Side-chain substitutions in a minibinder against archaeal ribonuclease P protein component 1

A glutamate on a short helix near the C-terminus marked one end of the site on archaeal ribonuclease P protein component 1, a subunit of the enzyme that trims precursor tRNA. Beyond it lay exposed isoleucines bordered by charged side chains. Nothing was assayed: all structures and effects on binding were computed.

Target sequence: MTADILRHELIGLEIEVVTSPNSSLVGIKGKIIDETRNTLRIQGRGKVLTIMKNAIVFRASIGGRIVEIDGSSIMGRPEDRIKK

Starting binder sequence: SKEYRLAVTKMALRNLLRLMDTGQPEVEISPKILKRQLMEAKKYSKSKKINKMIDDALKEFNLVDANDKNGLVPIDAKKFMKRVNAILKEVDKQ

Computed backbone of the complex, before any changes:
């Protein structure tokens, strides 16, 4: 499950933050519109937020199923992940 | 390697398709985000023809000077995806 996520292209996924040491991030919903080595950009209702991957556990719909993803497990640039 | 470069170029172009494929005729999105993916595809393509097609797309959708201050703008999804699919088709010929 986690290894499949490492190869998955994350841009376009609709997500909800479910856990974070920063409580203001919990409950944030939106679409992943960009990814860097260490961050995700999330577009909500007219607003774009940049969040550290390792600051959140988030829920995503992949293939019609709800999957919980620990952001620390997807650190690294997307192009580096496709090498593996 | 050529295989890796083309894989990265295709990934960037597929990201653009996923961002536009919402079922709605227009997609509200930051033009900077679209520019980033097109520039990423261009960076790895190493093809004058593909780079020209990417440059033409940047101009057509007013993305050349895009930045974070542009906010969210409506993009014609069908028109944008048609352009991106044409570029992907050319990449597959490489």
């Amino acid at each position: 499950m986690t290894a499949d996520i490492l190869r998955h292209e994350l841009i376009g996924l609709e997500i909800e933050v479910v856990t974070s040491p920063n409580s203001s991030l919990v409950g944030i919903k939106g679409k992943i519109i960009d990814e860097t080595r260490n961050t995700l950009r999330i577009q909500g209702r007219g607003k774009v937020l940049t969040i550290m991957k390792n600051a959140i556990v988030f829920r995503a719909s992949i293939g019609g199923r709800i999957v919980e993803i620990d952001g620390s497990s997807i650190m690294g640039r997307p192009e580096d992940r496709i090498k593996k | 390697s050529k295989e890796y470069r083309l894989a990265v170029t295709k990934m960037a172009l597929r990201n653009l398709l996923r961002l536009m494929d919402t079922g709605q005729p227009e997609v509200e999105i930051s033009p900077k985000i679209l520019k980033r993916q097109l520039m990423e595809a261009k960076k790895y393509s190493k093809s004058k023809k593909i780079n020209k097609m990417i440059d033409d797309a940047l101009k057509e959708f007013n993305l050349v000077d895009a930045n974070d201050k542009n906010g969210l703008v409506p993009i014609d999804a069908k028109k944008f995806m048609k352009r991106v699919n044409a570029i992907l088709k050319e990449v597959d010929k490489q």

The 94-residue binder laid its first helix across target Glu79, Glu9 and Ile11, while its second helix, first strand and a loop met target Asp34, Arg41 and Gln43. Each variant was made from, and compared with, the best design so far, called the template. All substituted residues belong to the binder, and the partners named for them belong to the target.

1. N15K and I29H replaced first-helix Asn15, which rested on target Ile11, and strand residue Ile29, which grazed Gln43. A large loss of affinity was predicted. No reliable pose emerged; a lysine charge may have suited the nonpolar Ile11 poorly.

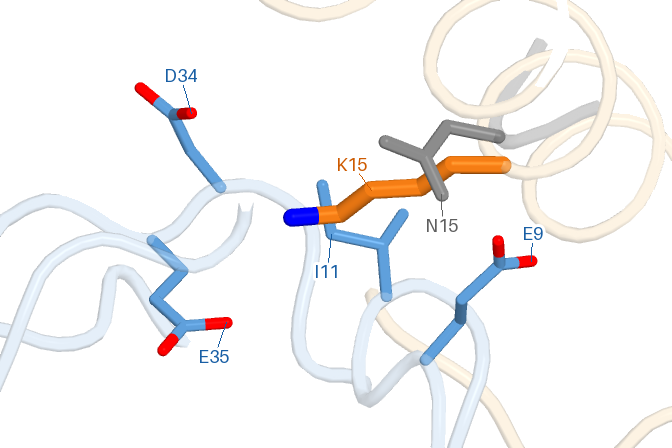
N15K overlaid on the template's pose near target Glu9, Ile11 and Asp34, with the old side chain gray, the new one orange and target residues blue. Throughout, dashed lines are the polar contacts of just the one model drawn; the description keeps to bonds found in a majority of the models.

2. R14K, L19V and S30N altered Arg14's salt bridge to target Glu9, Leu19's packing against Ile11 and Ile33, and Ser30's faint contact with Gln43. The variant performed far worse in the model and could not be placed confidently. Lysine kept the charge, but valine perhaps fell short of the two isoleucines.

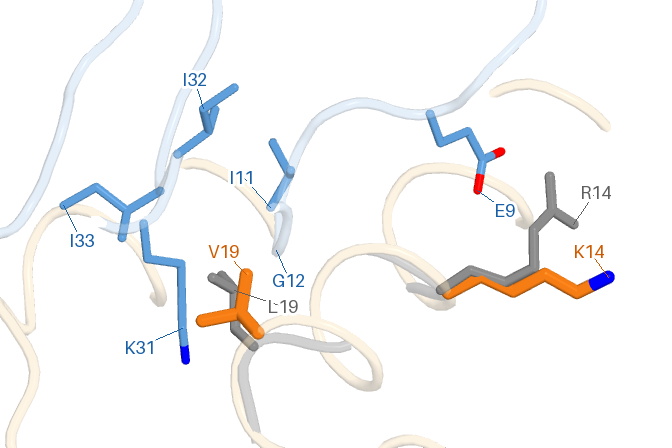
L19V and R14K on the template's pose, near target Glu9, Ile11 and Ile33.

3. R18W, L19M and Q37T replaced Leu19, second-helix Gln37, which brushed target Ile11 and Asp34, and Arg18, which paired with Glu9 and hydrogen-bonded to the Ile11 backbone. The combination was predicted to be very harmful. Its pose was uncertain, but tryptophan could hardly have reproduced both of arginine's polar interactions.

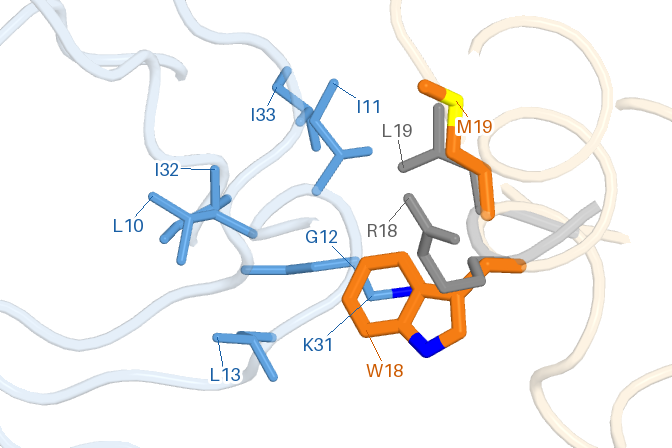
R18W and L19M on the template's pose, near target Ile11, Gly12 and Ile33.

4. L19E, R36M and L72A changed Leu19, second-helix Arg36, salt-bridged to target Asp34, and loop residue Leu72, packed on Gln43 and Gly46. The binder was predicted to be much less able to bind, with no dependable pose. A carboxylate against isoleucines, a lost charge pair and a shortened side chain were all plausible costs.

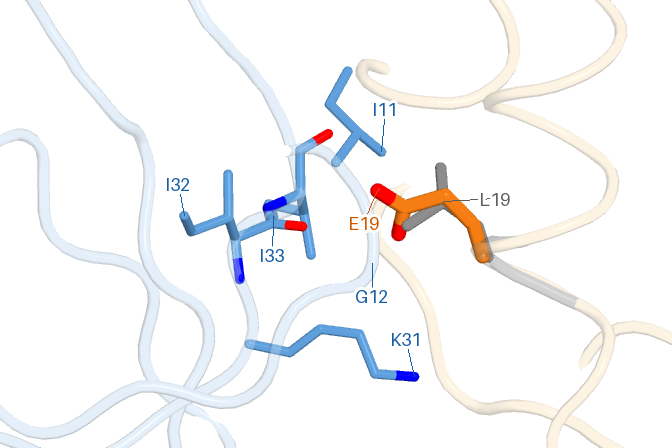
L19E on the template's pose, near target Ile11 and Ile33.

5. E28M, R36Q and E40R replaced strand residue Glu28, whose backbone hydrogen-bonded to target Gln43, along with Arg36 and second-helix Glu40, which lay near the like-charged Glu79. Binding was expected to be less tight, and the pose was unresolved. Any relief of repulsion at position 40 may have been outweighed by removing Asp34's partner.

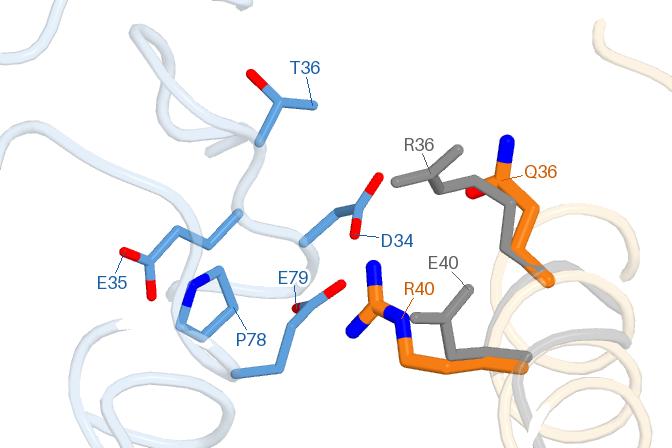
R36Q and E40R near target Asp34, Glu35 and Glu79.

6. N15D, I33V and Q37F changed Asn15, Gln37 and the binder's Ile33, which packed on target Ile33, Asp34 and Arg41. Computed affinity fell sharply, and no trustworthy pose remained. Aspartate brought negative charge toward an already acidic surface, although its effect could not be separated from the others.

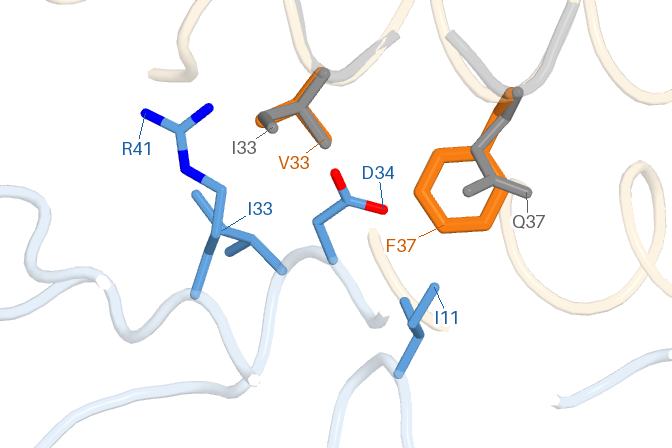
I33V and Q37F on the template's pose, near target Ile11, Ile33 and Asp34.

7. V8L, R14Y and N15H altered three first-helix residues, touching target Glu79, Glu9 and Ile11 respectively. This form was predicted to perform far worse. It lacked a settled pose; added bulk may have crowded the helix against the target.

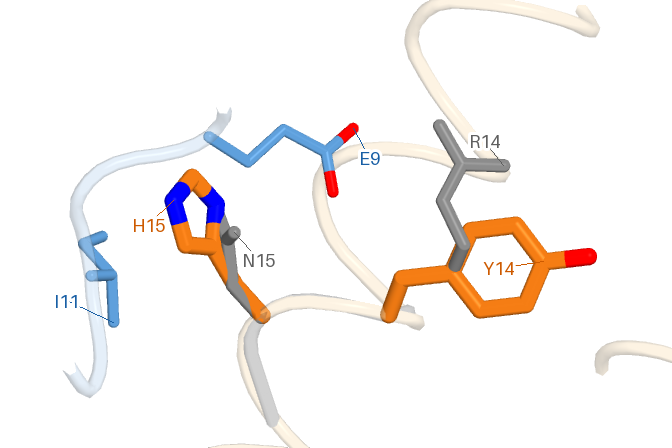
N15H and R14Y on the template's pose, near target Glu9 and Ile11.

8. S30G, R36V and Q37N replaced the marginal contacts Ser30 and Gln37 together with Arg36, the partner of target Asp34. The set was strongly detrimental in the model, leaving the pose in doubt. Valine could not pair with aspartate and favors helices less than arginine does.

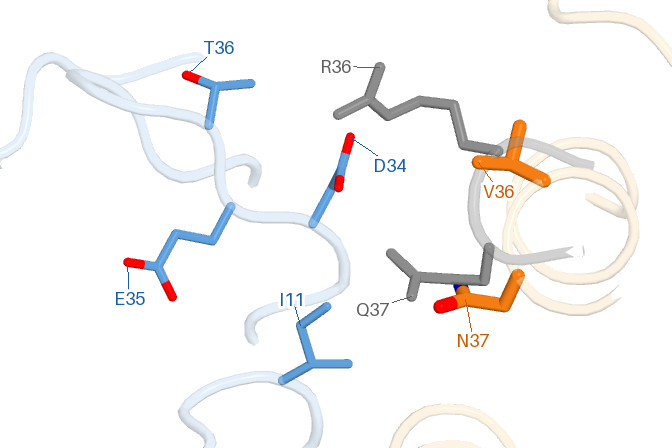
R36V and Q37N near target Ile11, Asp34 and Glu35.

9. M11W and L72H replaced Met11, which packed among target Glu9, Pro78 and Glu79, and Leu72, which lay on Gln43 and Gly46. The variant was expected to be far less able to bind. No firm placement was found, possibly because a rigid indole could not fit where flexible methionine had.

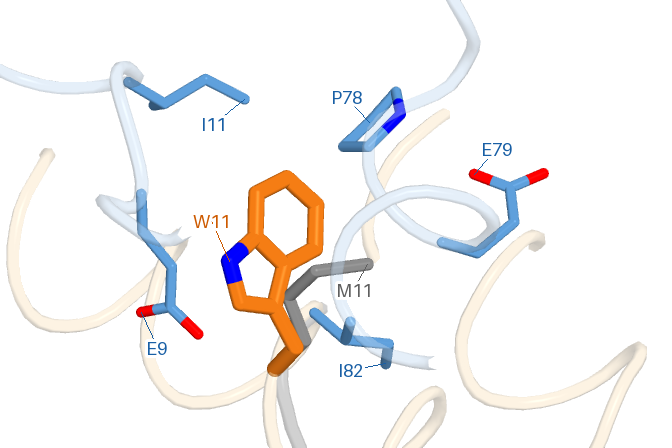
M11W on the template's pose, near target Glu9, Pro78, Glu79 and Ile82.

10. R14V, N15K and E28Y changed the residues meeting target Glu9, Ile11 and Gln43. Much weaker binding was predicted, without a credible pose. Lysine at position 15 was shared with the first variant, which cast suspicion on it without isolating it.

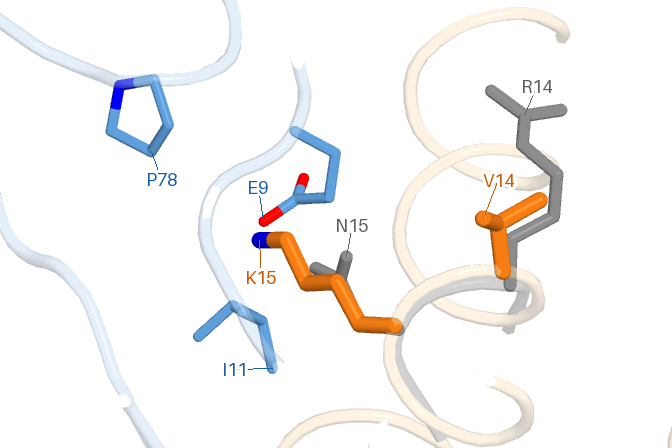
N15K and R14V near target Glu9, Ile11 and Pro78.

11. V8N, S30A and Y44M replaced Val8, packed on target Glu79, and two peripheral residues, Ser30 by Gln43 and Tyr44 by Glu79. Modelled affinity dropped steeply and the pose became indeterminate. Polar asparagine may have been a poor replacement for valine's compact nonpolar surface.

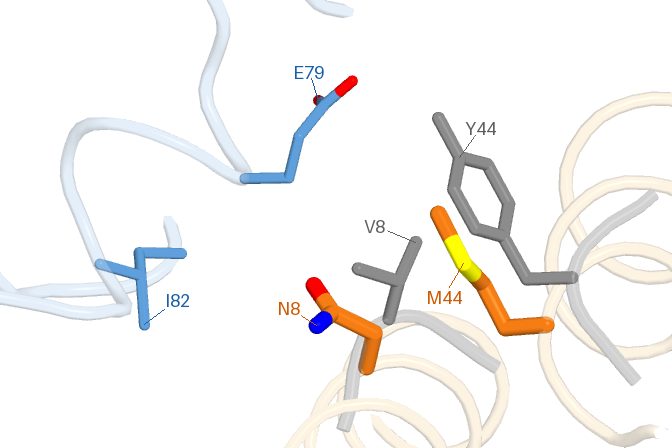
V8N and Y44M near target Glu79 and Ile82.

12. L19F, R36K and E40A changed Leu19 over the target isoleucines, Arg36 at Asp34 and Glu40 beside Glu79. The predicted performance was far poorer, with no assured pose. Hydrophobicity at 19 and positive charge at 36 were both retained, suggesting that shape mattered too.

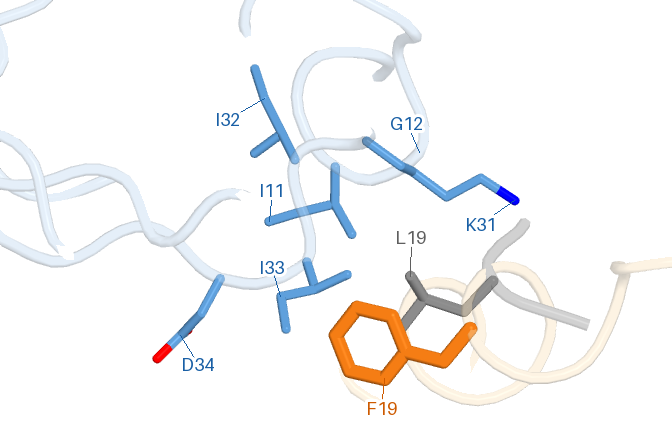
L19F near target Ile11, Ile33 and Asp34.

13. E28K, K32F and E40M replaced Glu28, backbone-bonded to target Gln43, Lys32, which had no steady partner, and Glu40, close to Glu79. Together they were predicted to be highly beneficial, and the variant became the template. Lys28 kept the backbone bond, Phe32 made no lasting contact, and Met40 grazed Glu79. Binder Tyr4 gained a hydrogen bond to the Glu79 backbone and packing on Lys84. Removing two acids from a binder facing an acidic patch probably helped, though no substitution was tested alone.

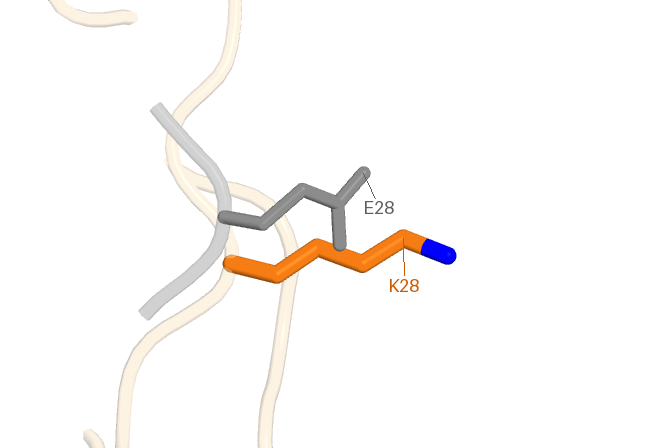
E28K, with no target residue near enough to be drawn.

14. V8K, M11R and L19M replaced Leu19 and the pair Val8 and Met11, which now both packed on target Ile82 as well as Glu79. The binder was predicted to be much less able to bind, and its placement was unreliable. Despite the nearby acids, these positions seemed to need nonpolar packing more than complementary charge.

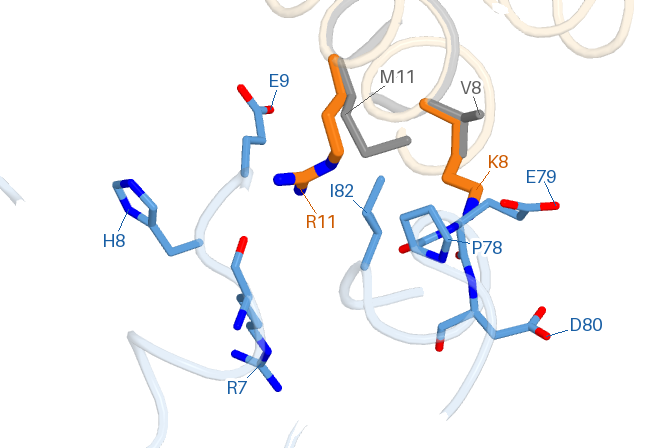
M11R and V8K on the template's pose, near target Glu9, Glu79 and Ile82.

15. I33V and K46R changed the binder's Ile33, on target Ile33 and Asp34, and Lys46, a loop residue without steady contacts. Tighter binding was predicted, and both were carried forward. Val33 kept the same partners, Arg46 found none, and binder Arg14 lost its salt bridge to Glu9. The contacts did not explain the gain, but suggested that the sixth variant had suffered from N15D or Q37F.

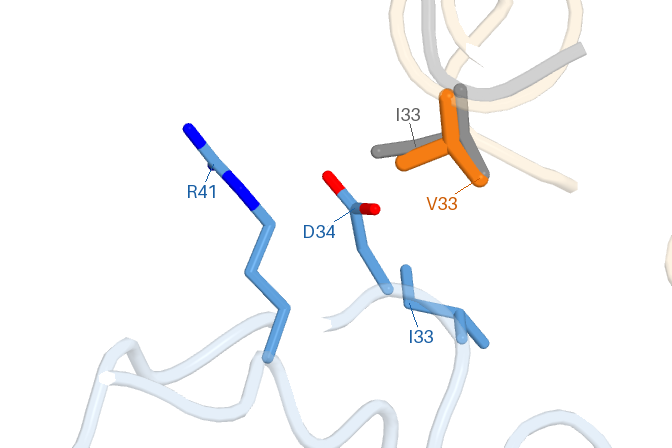
I33V near target Ile33, Asp34 and Arg41.

16. E26L, I54V and K69P replaced residues in the first strand, third helix and a loop, none in steady contact with the target. Predicted affinity rose, making this the template. Pro69 packed on target Arg41 and Met40 on Glu79, while binder Asp68 lost its salt bridge to Arg41; Leu26 and Val54 made no stable contacts. Proline may have stiffened the loop while removing a positive charge near Arg41.

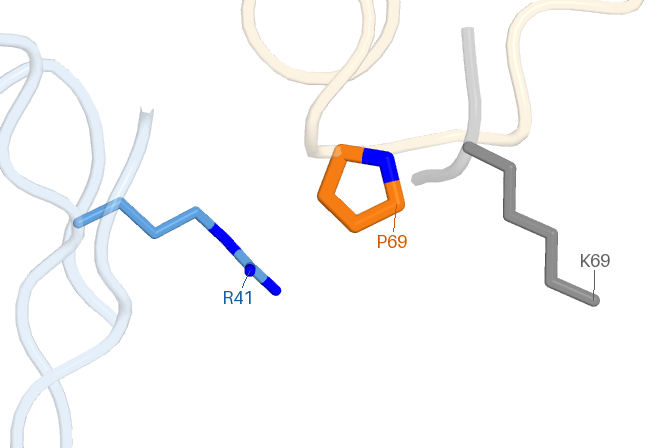
K69P near target Arg41, with the old binder laid onto the new pose.

17. R36Q and Y44M replaced Tyr44, at the fringe of target Glu79, and Arg36, which by now bonded to the Glu35 backbone as well as Asp34. This form performed far worse in the model. Neither new residue held a contact, and Met40 no longer packed on Glu79. Binder Tyr4 gained packing on Glu79 and Arg18 a salt bridge to Glu9, apparently too little to offset the likely main cost, Arg36's lost network.

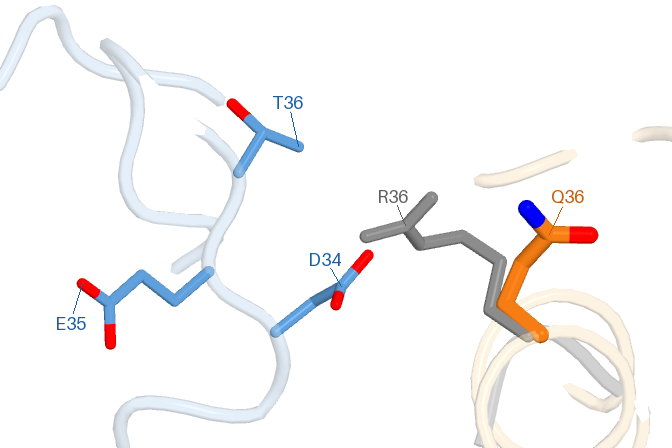
R36Q near target Asp34, Glu35 and Thr36.

18. I29T, M40Q and P69E changed Ile29, grazing target Ile33 and Gln43, Met40 on Glu79, and Pro69 on Arg41. The computed effect was very harmful. Gln40 hydrogen-bonded to Glu79 and Glu69 formed a salt bridge with Arg41, but Thr29 grazed only Gln43, Val8 left Ile82, and Arg36 lost its Glu35 bond. Exposed polar pairs, which compete with water, may have been worth less than the packing surrendered.

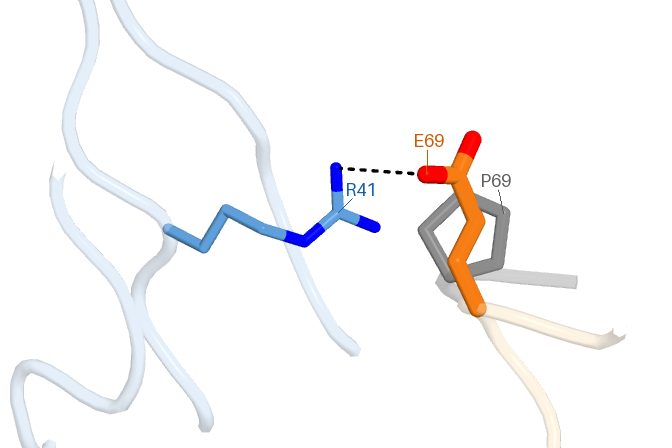
P69E near target Arg41.

19. Y4R, N70Q and L72F replaced Tyr4, bonded to the target Glu79 backbone and packed on Ile82 and Lys84, Asn70, which brushed Val48, and Leu72, on Gln43 and Gly46. Far weaker binding was predicted, with no convincing pose. Arginine would have traded an aromatic ring for a positive charge near two target lysines.

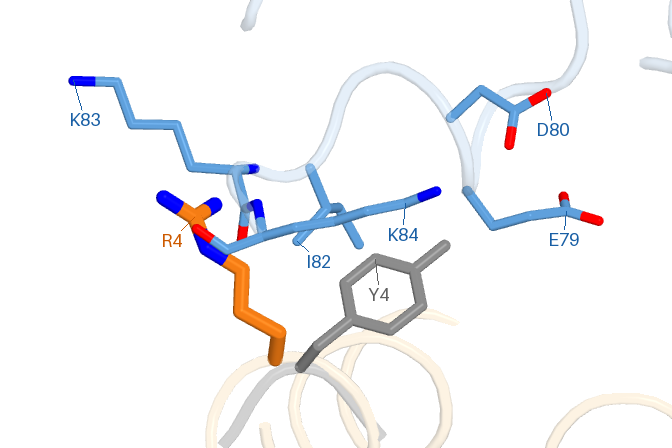
Y4R on the template's pose, near target Glu79, Ile82, Lys83 and Lys84.

The best design was the sixteenth variant, carrying E26L, E28K, K32F, I33V, E40M, K46R, I54V and K69P. It was predicted to bind far better than the starting design, with a confidently modelled interface.

Final binder sequence: SKEYRLAVTKMALRNLLRLMDTGQPLVKISPFVLKRQLMMAKKYSRSKKINKMVDDALKEFNLVDANDPNGLVPIDAKKFMKRVNAILKEVDKQ

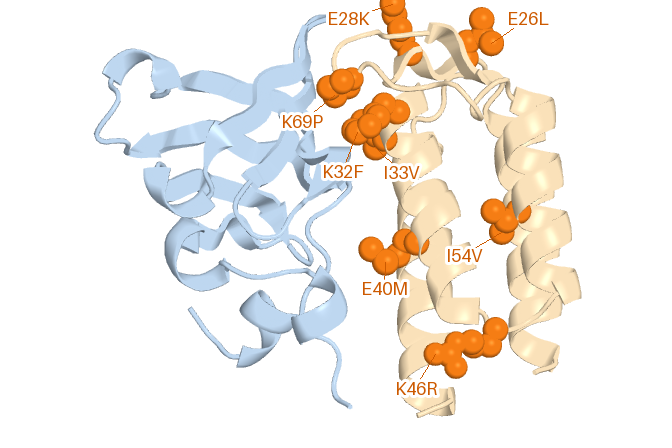
The final complex, with the target pale blue, the binder pale orange and side chains differing from the start as orange spheres.

The predictions favored nonpolar packing even over this target's charged surface: binder Tyr4, Val8, Met11 and Met40 around target Glu79, the first three also reaching Ile82. They favored small, neutral Asn15 and aliphatic Leu19 on target Ile11, Leu19 and Val33 on target Ile33, Pro69 on Arg41, and Leu72 by Gln43 and Gly46. Polar anchoring came from binder Arg36 at Asp34 and Glu35, Arg18 at the Ile11 backbone, and the backbone of residue 28 at Gln43; the salt bridges from binder residues 14 and 68 appeared dispensable. Because substitutions came in groups, individual preferences remained inferences. On that basis, the predictions argued against an acid facing target Glu79, charge or extra bulk at binder positions 8, 11, 15 and 19, replacing either anchoring arginine, and trading packing for exposed polar pairs.